Reading one antibody against HPPK, mutation by mutation

The target is bacterial 2-amino-4-hydroxy-6-hydroxymethyldihydropteridine pyrophosphokinase (HPPK), and the binder is an antibody Fv made of VH and VL.

Target sequence: MNKLVISIGSNSKDREWQVENCIKWLKSKLSGVSHSEIYNSAASNGKDPDYLNVVMKAKCRENFDEINKKLKDYESVCGRTPLSKQTGEIPMDLDIIIWNGEIVRERDFNQEYFQTGWQQLEK

Starting design: VH: EVQLVESGGGLIQPGGSLRLSCSASEFTDEISPRTWVRQAPGKGLEWVSIIRTSGRPNYADSVKGRFSISRDDSRNTLYLQMNSLRAEDTAVYYCARDELETTDTDDDDEFEIWGQGTMVTVSS VL: QSALTQPPSASGSPGQSVTISCTGTRSDVVFFDLVSWYQQHPGKAPKLIISEVGKRPSGVPARFSGSKSGNRASLTVSGLQTEDEADYYCSSPDVSSRFEVFGTGTKVTVL

Here is the predicted structure of the unmutated complex.
Amino acid sequence: MNKLVISIGSNSKDREWQVENCIKWLKSKLSGVSHSEIYNSAASNGKDPDYLNVVMKAKCRENFDEINKKLKDYESVCGRTPLSKQTGEIPMDLDIIIWNGEIVRERDFNQEYFQTGWQQLEK
Amino acid sequence: EVQLVESGGGLIQPGGSLRLSCSASEFTDEISPRTWVRQAPGKGLEWVSIIRTSGRPNYADSVKGRFSISRDDSRNTLYLQMNSLRAEDTAVYYCARDELETTDTDDDDEFEIWGQGTMVTVSS
Amino acid sequence: QSALTQPPSASGSPGQSVTISCTGTRSDVVFFDLVSWYQQHPGKAPKLIISEVGKRPSGVPARFSGSKSGNRASLTVSGLQTEDEADYYCSSPDVSSRFEVFGTGTKVTVL
Repeated sequence: MNKLVISIGSNSKDREWQVENCIKWLKSKLSGVSHSEIYNSAASNGKDPDYLNVVMKAKCRENFDEINKKLKDYESVCGRTPLSKQTGEIPMDLDIIIWNGEIVRERDFNQEYFQTGWQQLEK
Repeated sequence: EVQLVESGGGLIQPGGSLRLSCSASEFTDEISPRTWVRQAPGKGLEWVSIIRTSGRPNYADSVKGRFSISRDDSRNTLYLQMNSLRAEDTAVYYCARDELETTDTDDDDEFEIWGQGTMVTVSS
Repeated sequence: QSALTQPPSASGSPGQSVTISCTGTRSDVVFFDLVSWYQQHPGKAPKLIISEVGKRPSGVPARFSGSKSGNRASLTVSGLQTEDEADYYCSSPDVSSRFEVFGTGTKVTVL
């Protein structure tokens, strides 16, 4: 079993629906799930709408590329497009931050939008 | 055994208002109703309104602008304020606890709890 | 308003199997991983019998099972018993409305 920590975020108008269903979907695909509360964060550029965020730790049988592909496919179904940079609205942002104890997205790991949720899960 | 109990149904004329309530049969902070579902006589089920985990209300298109869902956390009570009622709003209204949990583990044994329903009749 | 399509009725004799379909749109393919099934006897509140395609809540008999393929979910009742005569509804999140939706319902009759 592989261990992972996922950062979940949405700042679209339907962000509550997006985050709630993303949590449910991840629970249906992953095992040993625990997650933070849903919390707000400001967009890093100061212009885009505020995010709802969750940090989740879980286990899976898939390797990194297989599970990352599933996360990217989920983002696409939620309406994420190349135009998202133009509107500033991200319907769903799903990233693996830690994989088998190794930080694989160090910049995201150091950000408040991740650390707020991660600190809830560390004990 | 904890149950959900709806109240506030009755007979009302078109254009009128009613407020439905839903609470647990015993006080508990583990069972928090957040959902209303309705069923017109002889018809299927319809999701009406949900308070998301974030606290944001969502509504079916058929009731947007007329219905308002809210929760009193101190009484662990869910409300549905129904305004501008129409004949097509006639239904049994159920409240429910959704399966979203706030713990670190899956909770399959307490997956969903429904009330017995309260009847709303909108008729001239 | 979109609804998930179910056959209006299905029937079987005691001991047989009955399978009920629930069909959504192609955009529902991922969200059908969250499909649920509800059983409702006359005059009663609905009861959740399947979640997440095939997950049974505690207390639901093993003769109830679920599956999916693409935008089509199925509920199978094997070893049909007289108490299984009820209305059955599927439900899932719906991307187009950004809300939850029930299927049209199927009345199961035990012959």

Every structure and every binding effect described here is computed, not measured in a laboratory. Residues are numbered sequentially along each chain shown.

1. What happens when the starting design, the first incumbent, takes VH p.Asp104Tyr, VL p.Val30Thr and VL p.Leu34Gly together? Prediction: binding is strongly reduced, and the incumbent stays. In the incumbent, VL Val30 packs against target Trp25, Tyr74 and Val77, VL Leu34 covers Lys24 and Trp25, and VH Asp104 only grazes Val33 and Ser34. The mutant has no reliable modelled pose, so its new contacts can't be read. Losing two hydrophobic side chains from VL may contribute, but the three mutations are not separated.

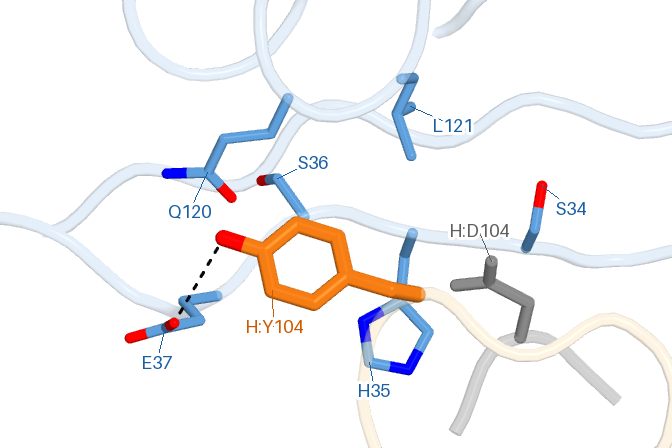
VH p.Asp104Tyr near target Ser34, His35, Ser36 and Glu37, with the old side chain in gray, the new one in orange and target residues in blue. These views use one predicted model apiece and draw its polar contacts as dashes; a bond that most other predictions lack is treated as absent in the text.

2. How does the same incumbent respond to VL p.Pro93Leu with VL p.Val95Trp? Prediction: binding is strongly reduced, so neither mutation is kept. VL Pro93 rests on target Trp17 and Asn21, and VL Val95 also lies against Trp17. Again the model settles on no dependable pose. Trp is far larger than Val, so crowding is a possible reason, though the pair can't be split.

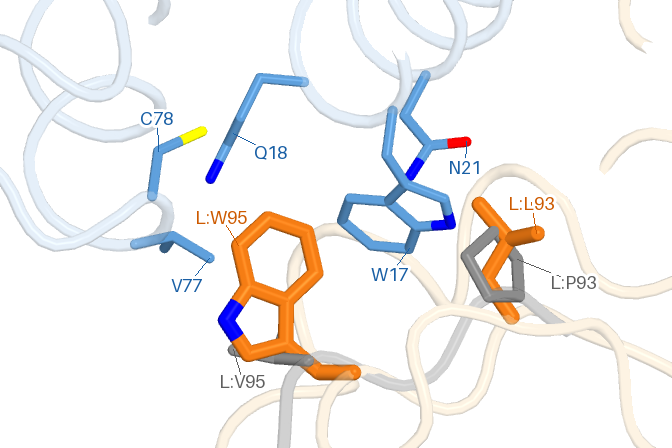
VL p.Pro93Leu and VL p.Val95Trp beside target Trp17, Asn21 and Val77.

3. What do VH p.Asp98Ser, VL p.Phe31Val and VL p.Leu34Tyr do as a set? Prediction: a large loss of binding, with the incumbent unchanged. VH Asp98 has no steady target contact at this stage. VL Phe31 packs on target Trp17, Tyr74 and Val77, while VL Leu34 packs on Lys24 and Trp25. The mutant's pose is too uncertain to show what replaces them. Val lacks the aromatic ring of Phe, which may matter beside Trp17 and Tyr74, but this set doesn't prove it.

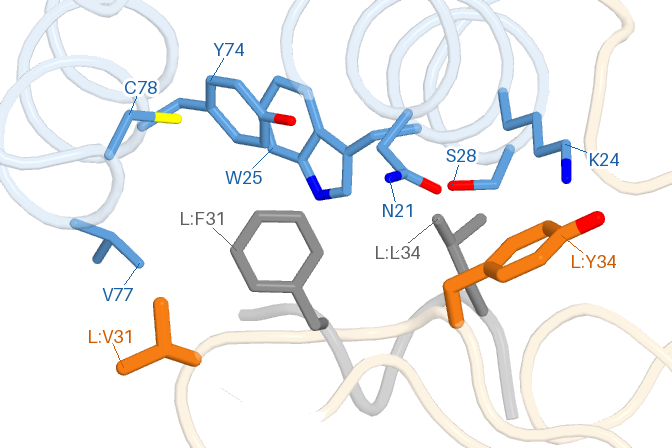
VL p.Phe31Val and VL p.Leu34Tyr laid onto the earlier design's pose, near target Trp25, Tyr74 and Val77.

4. Does a single mutation, VL p.Phe99Ile, change the picture? Prediction: yes, binding is strongly reduced, and Phe99 remains in the incumbent. This side chain makes only slight contact with target Trp17, and the mutant gives no trustworthy pose. The contacts therefore don't explain the size of the effect.

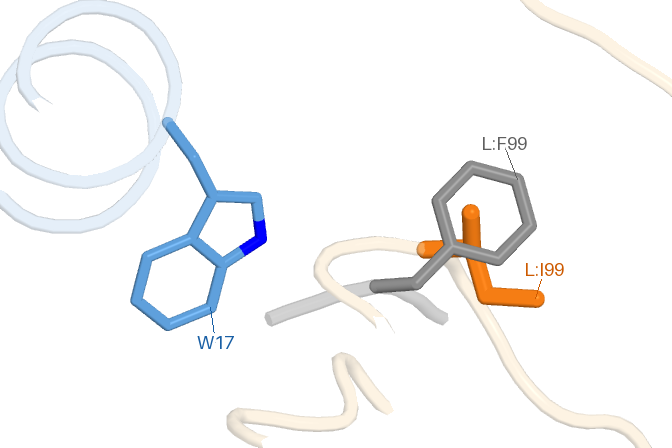
VL p.Phe99Ile near target Trp17.

5. What follows from combining VH p.Glu101Asp, VL p.Leu34Phe and VL p.Arg98Asn? Prediction: binding falls sharply, and the incumbent holds. Before the change, VH Glu101 forms a salt bridge with target Lys27, VL Leu34 packs on Lys24 and Trp25, and VL Arg98 pairs with Asp14 while lying on Trp17. No confident placement exists for the mutant. Asn is neutral and can't keep the salt bridge to Asp14, a plausible part of the loss that the set doesn't isolate.

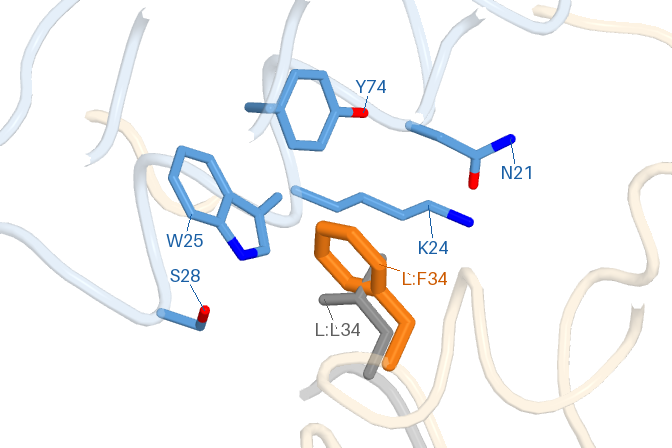
VL p.Leu34Phe laid onto the earlier design's pose, near target Lys24, Trp25 and Tyr74.

6. What does VH p.Arg52His do on its own? Prediction: binding is improved, and this mutant becomes the incumbent. Arg52 packs on target Glu16 and Glu20 and forms a salt bridge with Glu20. His52 keeps the packing, adds Trp17, and holds Glu20 through a hydrogen bond instead. Elsewhere, VH Asp98 gains a salt bridge with target Lys24. The likely reason is that His offers both an aromatic face for Trp17 and a polar group for Glu20.

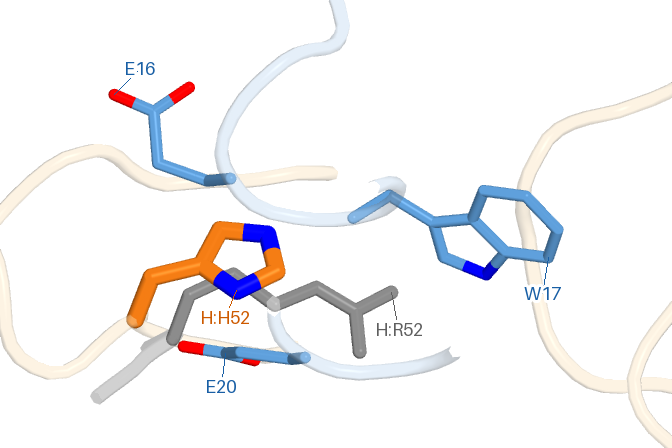
VH p.Arg52His beside target Glu16, Trp17 and Glu20.

7. With His52 in place, how do VL p.Arg98Lys and VL p.Phe99Ile behave together? Prediction: binding is improved, and both mutations are carried forward. Lys98 retains the salt bridge with target Asp14 and the packing on Asp14 and Trp17. Arg98's side-chain hydrogen bond to the backbone of Cys78 goes, while the backbone of Lys98 now bonds to Trp17. Residue 99 touches Trp17 only lightly before and after. Keeping a positive charge opposite Asp14 probably helps, but the pair shares the credit.

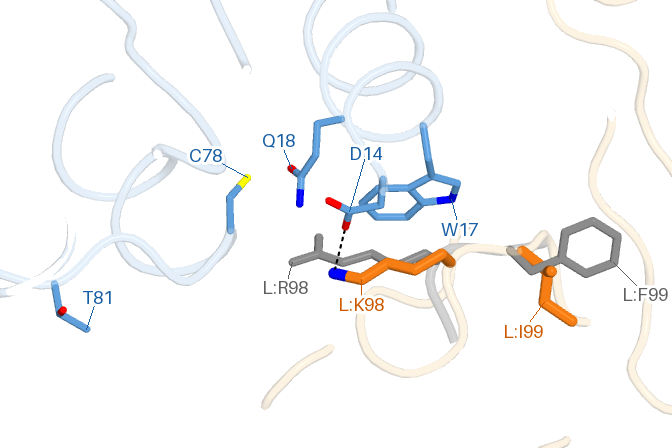
VL p.Arg98Lys and VL p.Phe99Ile near target Asp14, Trp17 and Cys78.

8. What changes with VH p.Glu30Asp, VH p.Glu101Leu and VH p.Asp104Gly? Prediction: improved binding, making this triple mutant the incumbent. Residue 30 has no steady target contact in either version. Residue 101 goes from none to a light touch on target Lys27 and His35, and Gly104 keeps only a slight contact with Ser34. A backbone-to-backbone hydrogen bond between VH Thr105 and Val33 disappears. Meanwhile VH His52 packs on Trp17, and VH Thr53 gains a hydrogen bond to Glu20. That extra polar link may help, since the mutated positions themselves show little.

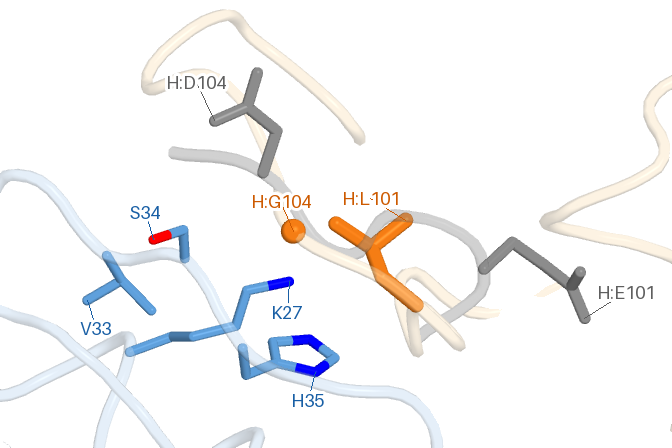
VH p.Glu101Leu and VH p.Asp104Gly near target Lys27, Val33, Ser34 and His35.

9. How does the incumbent take VH p.Arg34Gly, VH p.Ser54Ala and VL p.Ile99Phe? Prediction: binding is reduced, and all three are dropped. VH Arg34 loses its salt bridge with target Glu20, along with its uneasy closeness to Lys24. VH Ser54 trades a hydrogen bond and packing at Glu16 for slight contacts with Glu16 and Glu20. VL residue 99 still only grazes Trp17. VH Leu101 gains packing on Glu20 and Ile23, while VH Leu100 loses the same two. Gly and Ala can't replace the lost side-chain polarity beside acidic residues, a likely but unseparated cause.

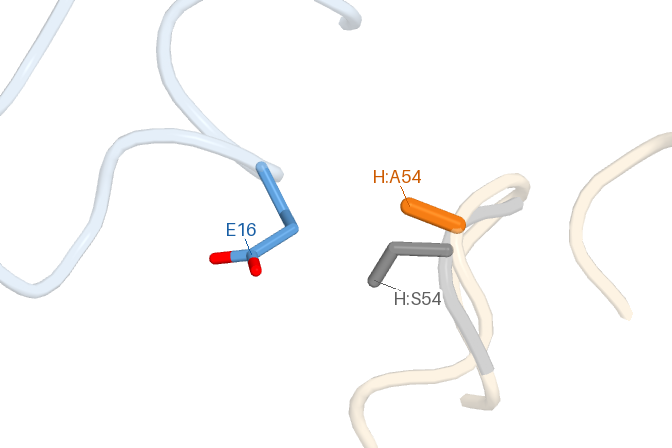
VH p.Ser54Ala beside target Glu16.

10. What do VH p.Asp98Asn and VH p.Gly104Phe do together? Prediction: binding is strongly reduced, and the incumbent is retained. Asp98's packing and salt bridge with target Lys24 vanish. Phe104 gains packing on His35, Ser36 and Glu37, plus a backbone-to-backbone hydrogen bond with His35. VH Arg34 also loses its salt bridge with Glu20, and the backbone of VH Thr53 lets go of Glu20. Asn has no charge to offer Lys24, which may outweigh the new contacts, though Phe104 could also be at fault.

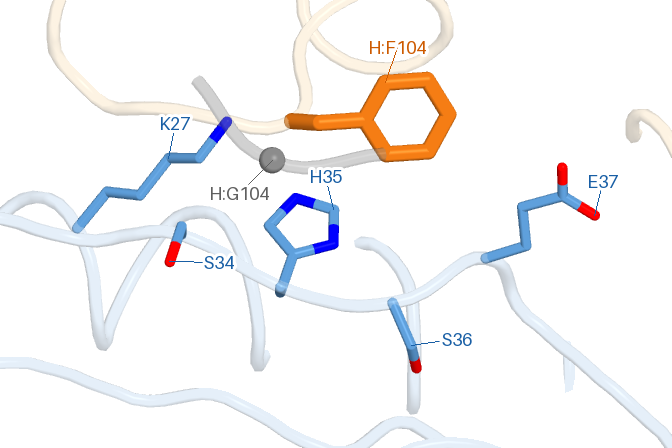
VH p.Gly104Phe near target Ser34, His35, Ser36 and Glu37.

11. What is the effect of VH p.Thr53Ser, VH p.Leu101Val and VL p.Asp33Tyr? Prediction: a large drop in binding, leaving the incumbent as it was. VH Thr53 loses both its hydrogen bonds to target Glu20, although Ser is also polar. Val101 packs on Ile23 and Lys24. VL Tyr33 packs on Trp25, Tyr74 and Val77 but gives up Asp33's hydrogen bond to Trp25 and salt bridge with Lys29. VH His52 also releases Glu20. Tyr's lack of negative charge opposite Lys29 is one plausible reason among several.

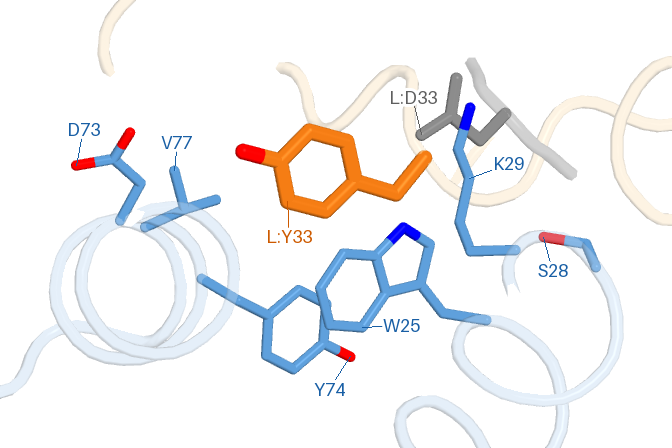
VL p.Asp33Tyr near target Trp25, Lys29, Tyr74 and Val77.

12. How do VH p.His52Ser, VH p.Thr103Asp and VL p.Glu52Asp fare? Prediction: binding is strongly reduced, and none is adopted. Ser52 makes just a slight contact with target Glu20, where His52 also reaches Glu16 and Trp17. VH Thr103's packing on Glu37 is lost, whereas VL Asp52 still packs on Ser28 as Glu52 does. VH Arg34 and the backbone of VH Thr53 lose their links to Glu20. Ser is small and has no aromatic ring for Trp17, a probable contributor.

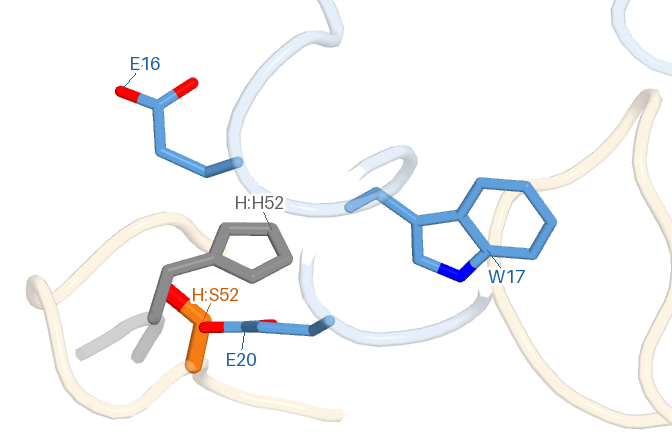
VH p.His52Ser beside target Glu16, Trp17 and Glu20.

13. What results from VH p.Leu101Ser, VH p.Gly104Ala and VL p.Asp33Gly? Prediction: binding is much reduced, and the incumbent remains. The two VH positions change little: Ser101 still brushes target Lys27, and Ala104 gains a backbone-to-backbone hydrogen bond with His35. VL Gly33 has no steady contact, so the hydrogen bond to Trp25 and the salt bridge with Lys29 are gone. Losing that charge probably matters, though the set isn't split.

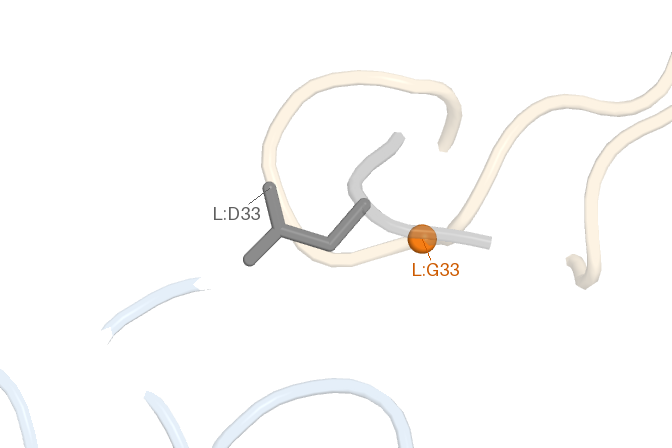
VL p.Asp33Gly with the old binder laid onto the new pose, where no target residue is close enough to be drawn.

14. What does VH p.Asp98Glu do alone? Prediction: binding is reduced, so Asp98 stays. Glu98 keeps the salt bridge with target Lys24 but not the packing. VH Leu101 gains packing on Glu20, VH His52 loses Trp17, and the backbone of VH Thr53 loses its hydrogen bond to Glu20. The charge is the same, so the longer side chain seems to fit less well.

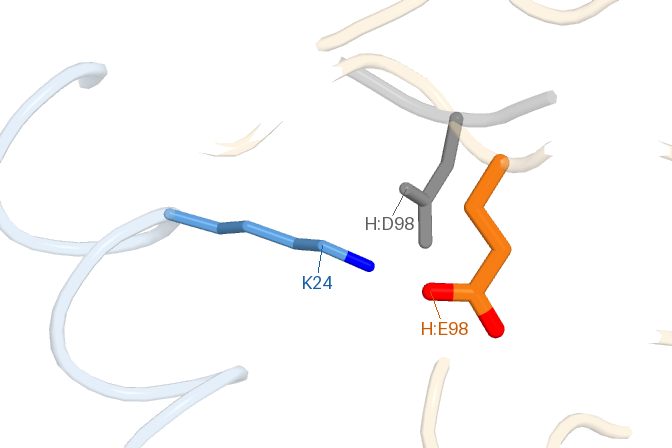
VH p.Asp98Glu near target Lys24.

15. What if VH p.Asp98Glu is joined by VH p.Leu101Asn and VL p.Lys98Glu? Prediction: binding is reduced, and the incumbent stands. The modelled pose shifts. VH Glu98 no longer holds target Lys24, Asn101 packs on Ile23, and VL Glu98 still packs on Asp14 and Trp17 but now sets like charges side by side at Asp14. New hydrogen bonds appear at Glu16, Lys27 and Val33, while VH His52 loses Glu20. Repulsion at Asp14 is a reasonable suspect, but VH Glu98 is already unfavorable alone.

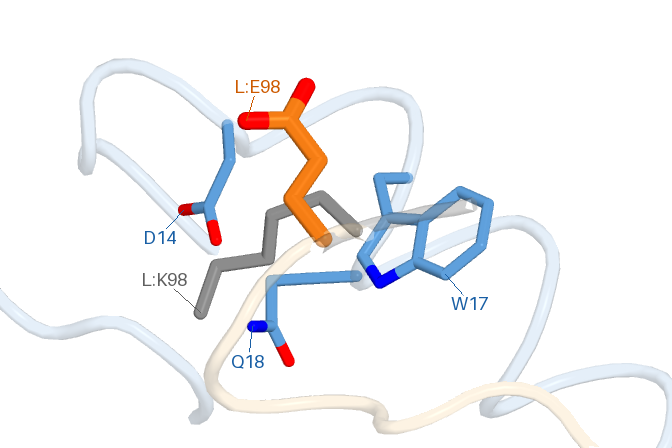
VL p.Lys98Glu near target Asp14 and Trp17.

16. How does the incumbent respond to VL p.Pro93Tyr and VL p.Lys98Ala? Prediction: binding is strongly reduced, and both are rejected. Tyr93 keeps target Trp17 and gains a hydrogen bond to Asp14, but loses Asn21. Ala98 retains only its backbone hydrogen bond to Trp17. VH Trp47 and Ile50 now pack on Trp17, yet VH Thr53 loses its hydrogen bonds to Glu20. Ala can't supply the positive charge that faces Asp14, a likely part of the loss.

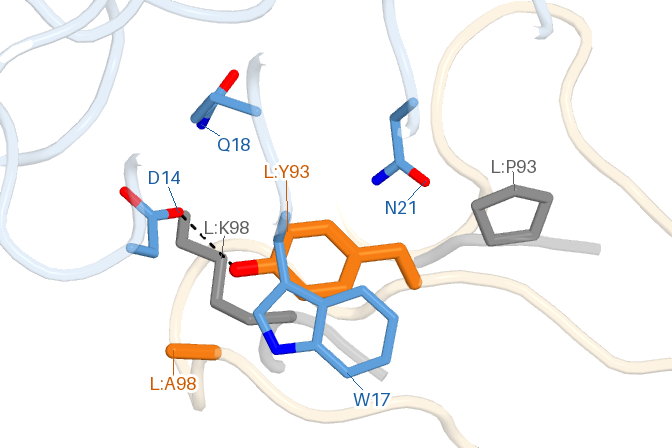
VL p.Pro93Tyr and VL p.Lys98Ala near target Asp14, Trp17 and Asn21.

17. What happens with VH p.His52Ile alongside VH p.Asp98Glu? Prediction: binding is strongly reduced, and the incumbent is kept. Ile52 packs only on target Glu16, losing Trp17 and the hydrogen bond to Glu20. Glu98 keeps its salt bridge with Lys24, while VH Leu100 loses Glu20 and Ile23. Asp98Glu alone costs less, so Ile52 appears to add to the damage, plausibly because it is nonpolar beside Glu20.

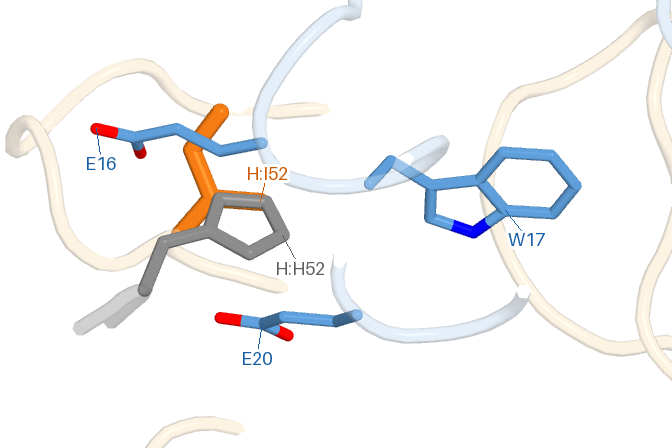
VH p.His52Ile beside target Glu16, Trp17 and Glu20.

The overall best is the triple mutant from paragraph 8, which also carries VH His52, VL Lys98 and VL Ile99. Its binding is predicted to be strongly improved over the starting design.

Final design: VH: EVQLVESGGGLIQPGGSLRLSCSASEFTDDISPRTWVRQAPGKGLEWVSIIHTSGRPNYADSVKGRFSISRDDSRNTLYLQMNSLRAEDTAVYYCARDELLTTGTDDDDEFEIWGQGTMVTVSS VL: QSALTQPPSASGSPGQSVTISCTGTRSDVVFFDLVSWYQQHPGKAPKLIISEVGKRPSGVPARFSGSKSGNRASLTVSGLQTEDEADYYCSSPDVSSKIEVFGTGTKVTVL

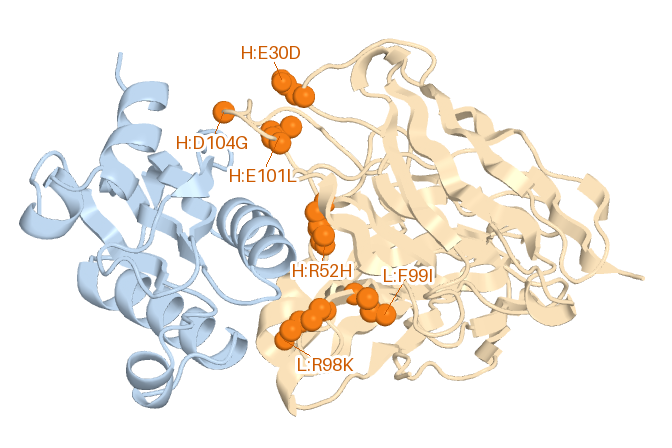
The whole final complex, with the target in pale blue, the binder in pale orange and the side chains that differ from the start as orange spheres.

What does this target want from a binder? On the VH side, the predictions favor polar or positive groups facing target Glu16 and Glu20: Arg34, Thr53, Ser54 and Arg56. Position 52 favors His, which joins polarity to an aromatic ring; Arg is weaker, and Ser and Ile appear only in poor mutants. Position 98 favors a short acid for Lys24, as even Glu costs binding.

On the VL side, the computed interface relies on hydrophobic Val30, Phe31, Leu34, Pro93 and Val95 around Trp17, Trp25, Tyr74 and Val77. Replacements there all come in losing groups, so each one's share is unknown. Asp33 suits Lys29, and a positive residue at 98 suits Asp14; neutral or acidic substitutes appear only in losing groups. Position 99 depends on context: Ile fails in the starting design yet belongs to a better mutant alongside Lys98.

The predictions advise against giving up charge pairs for extra packing, and against judging a mutation by its new contacts alone.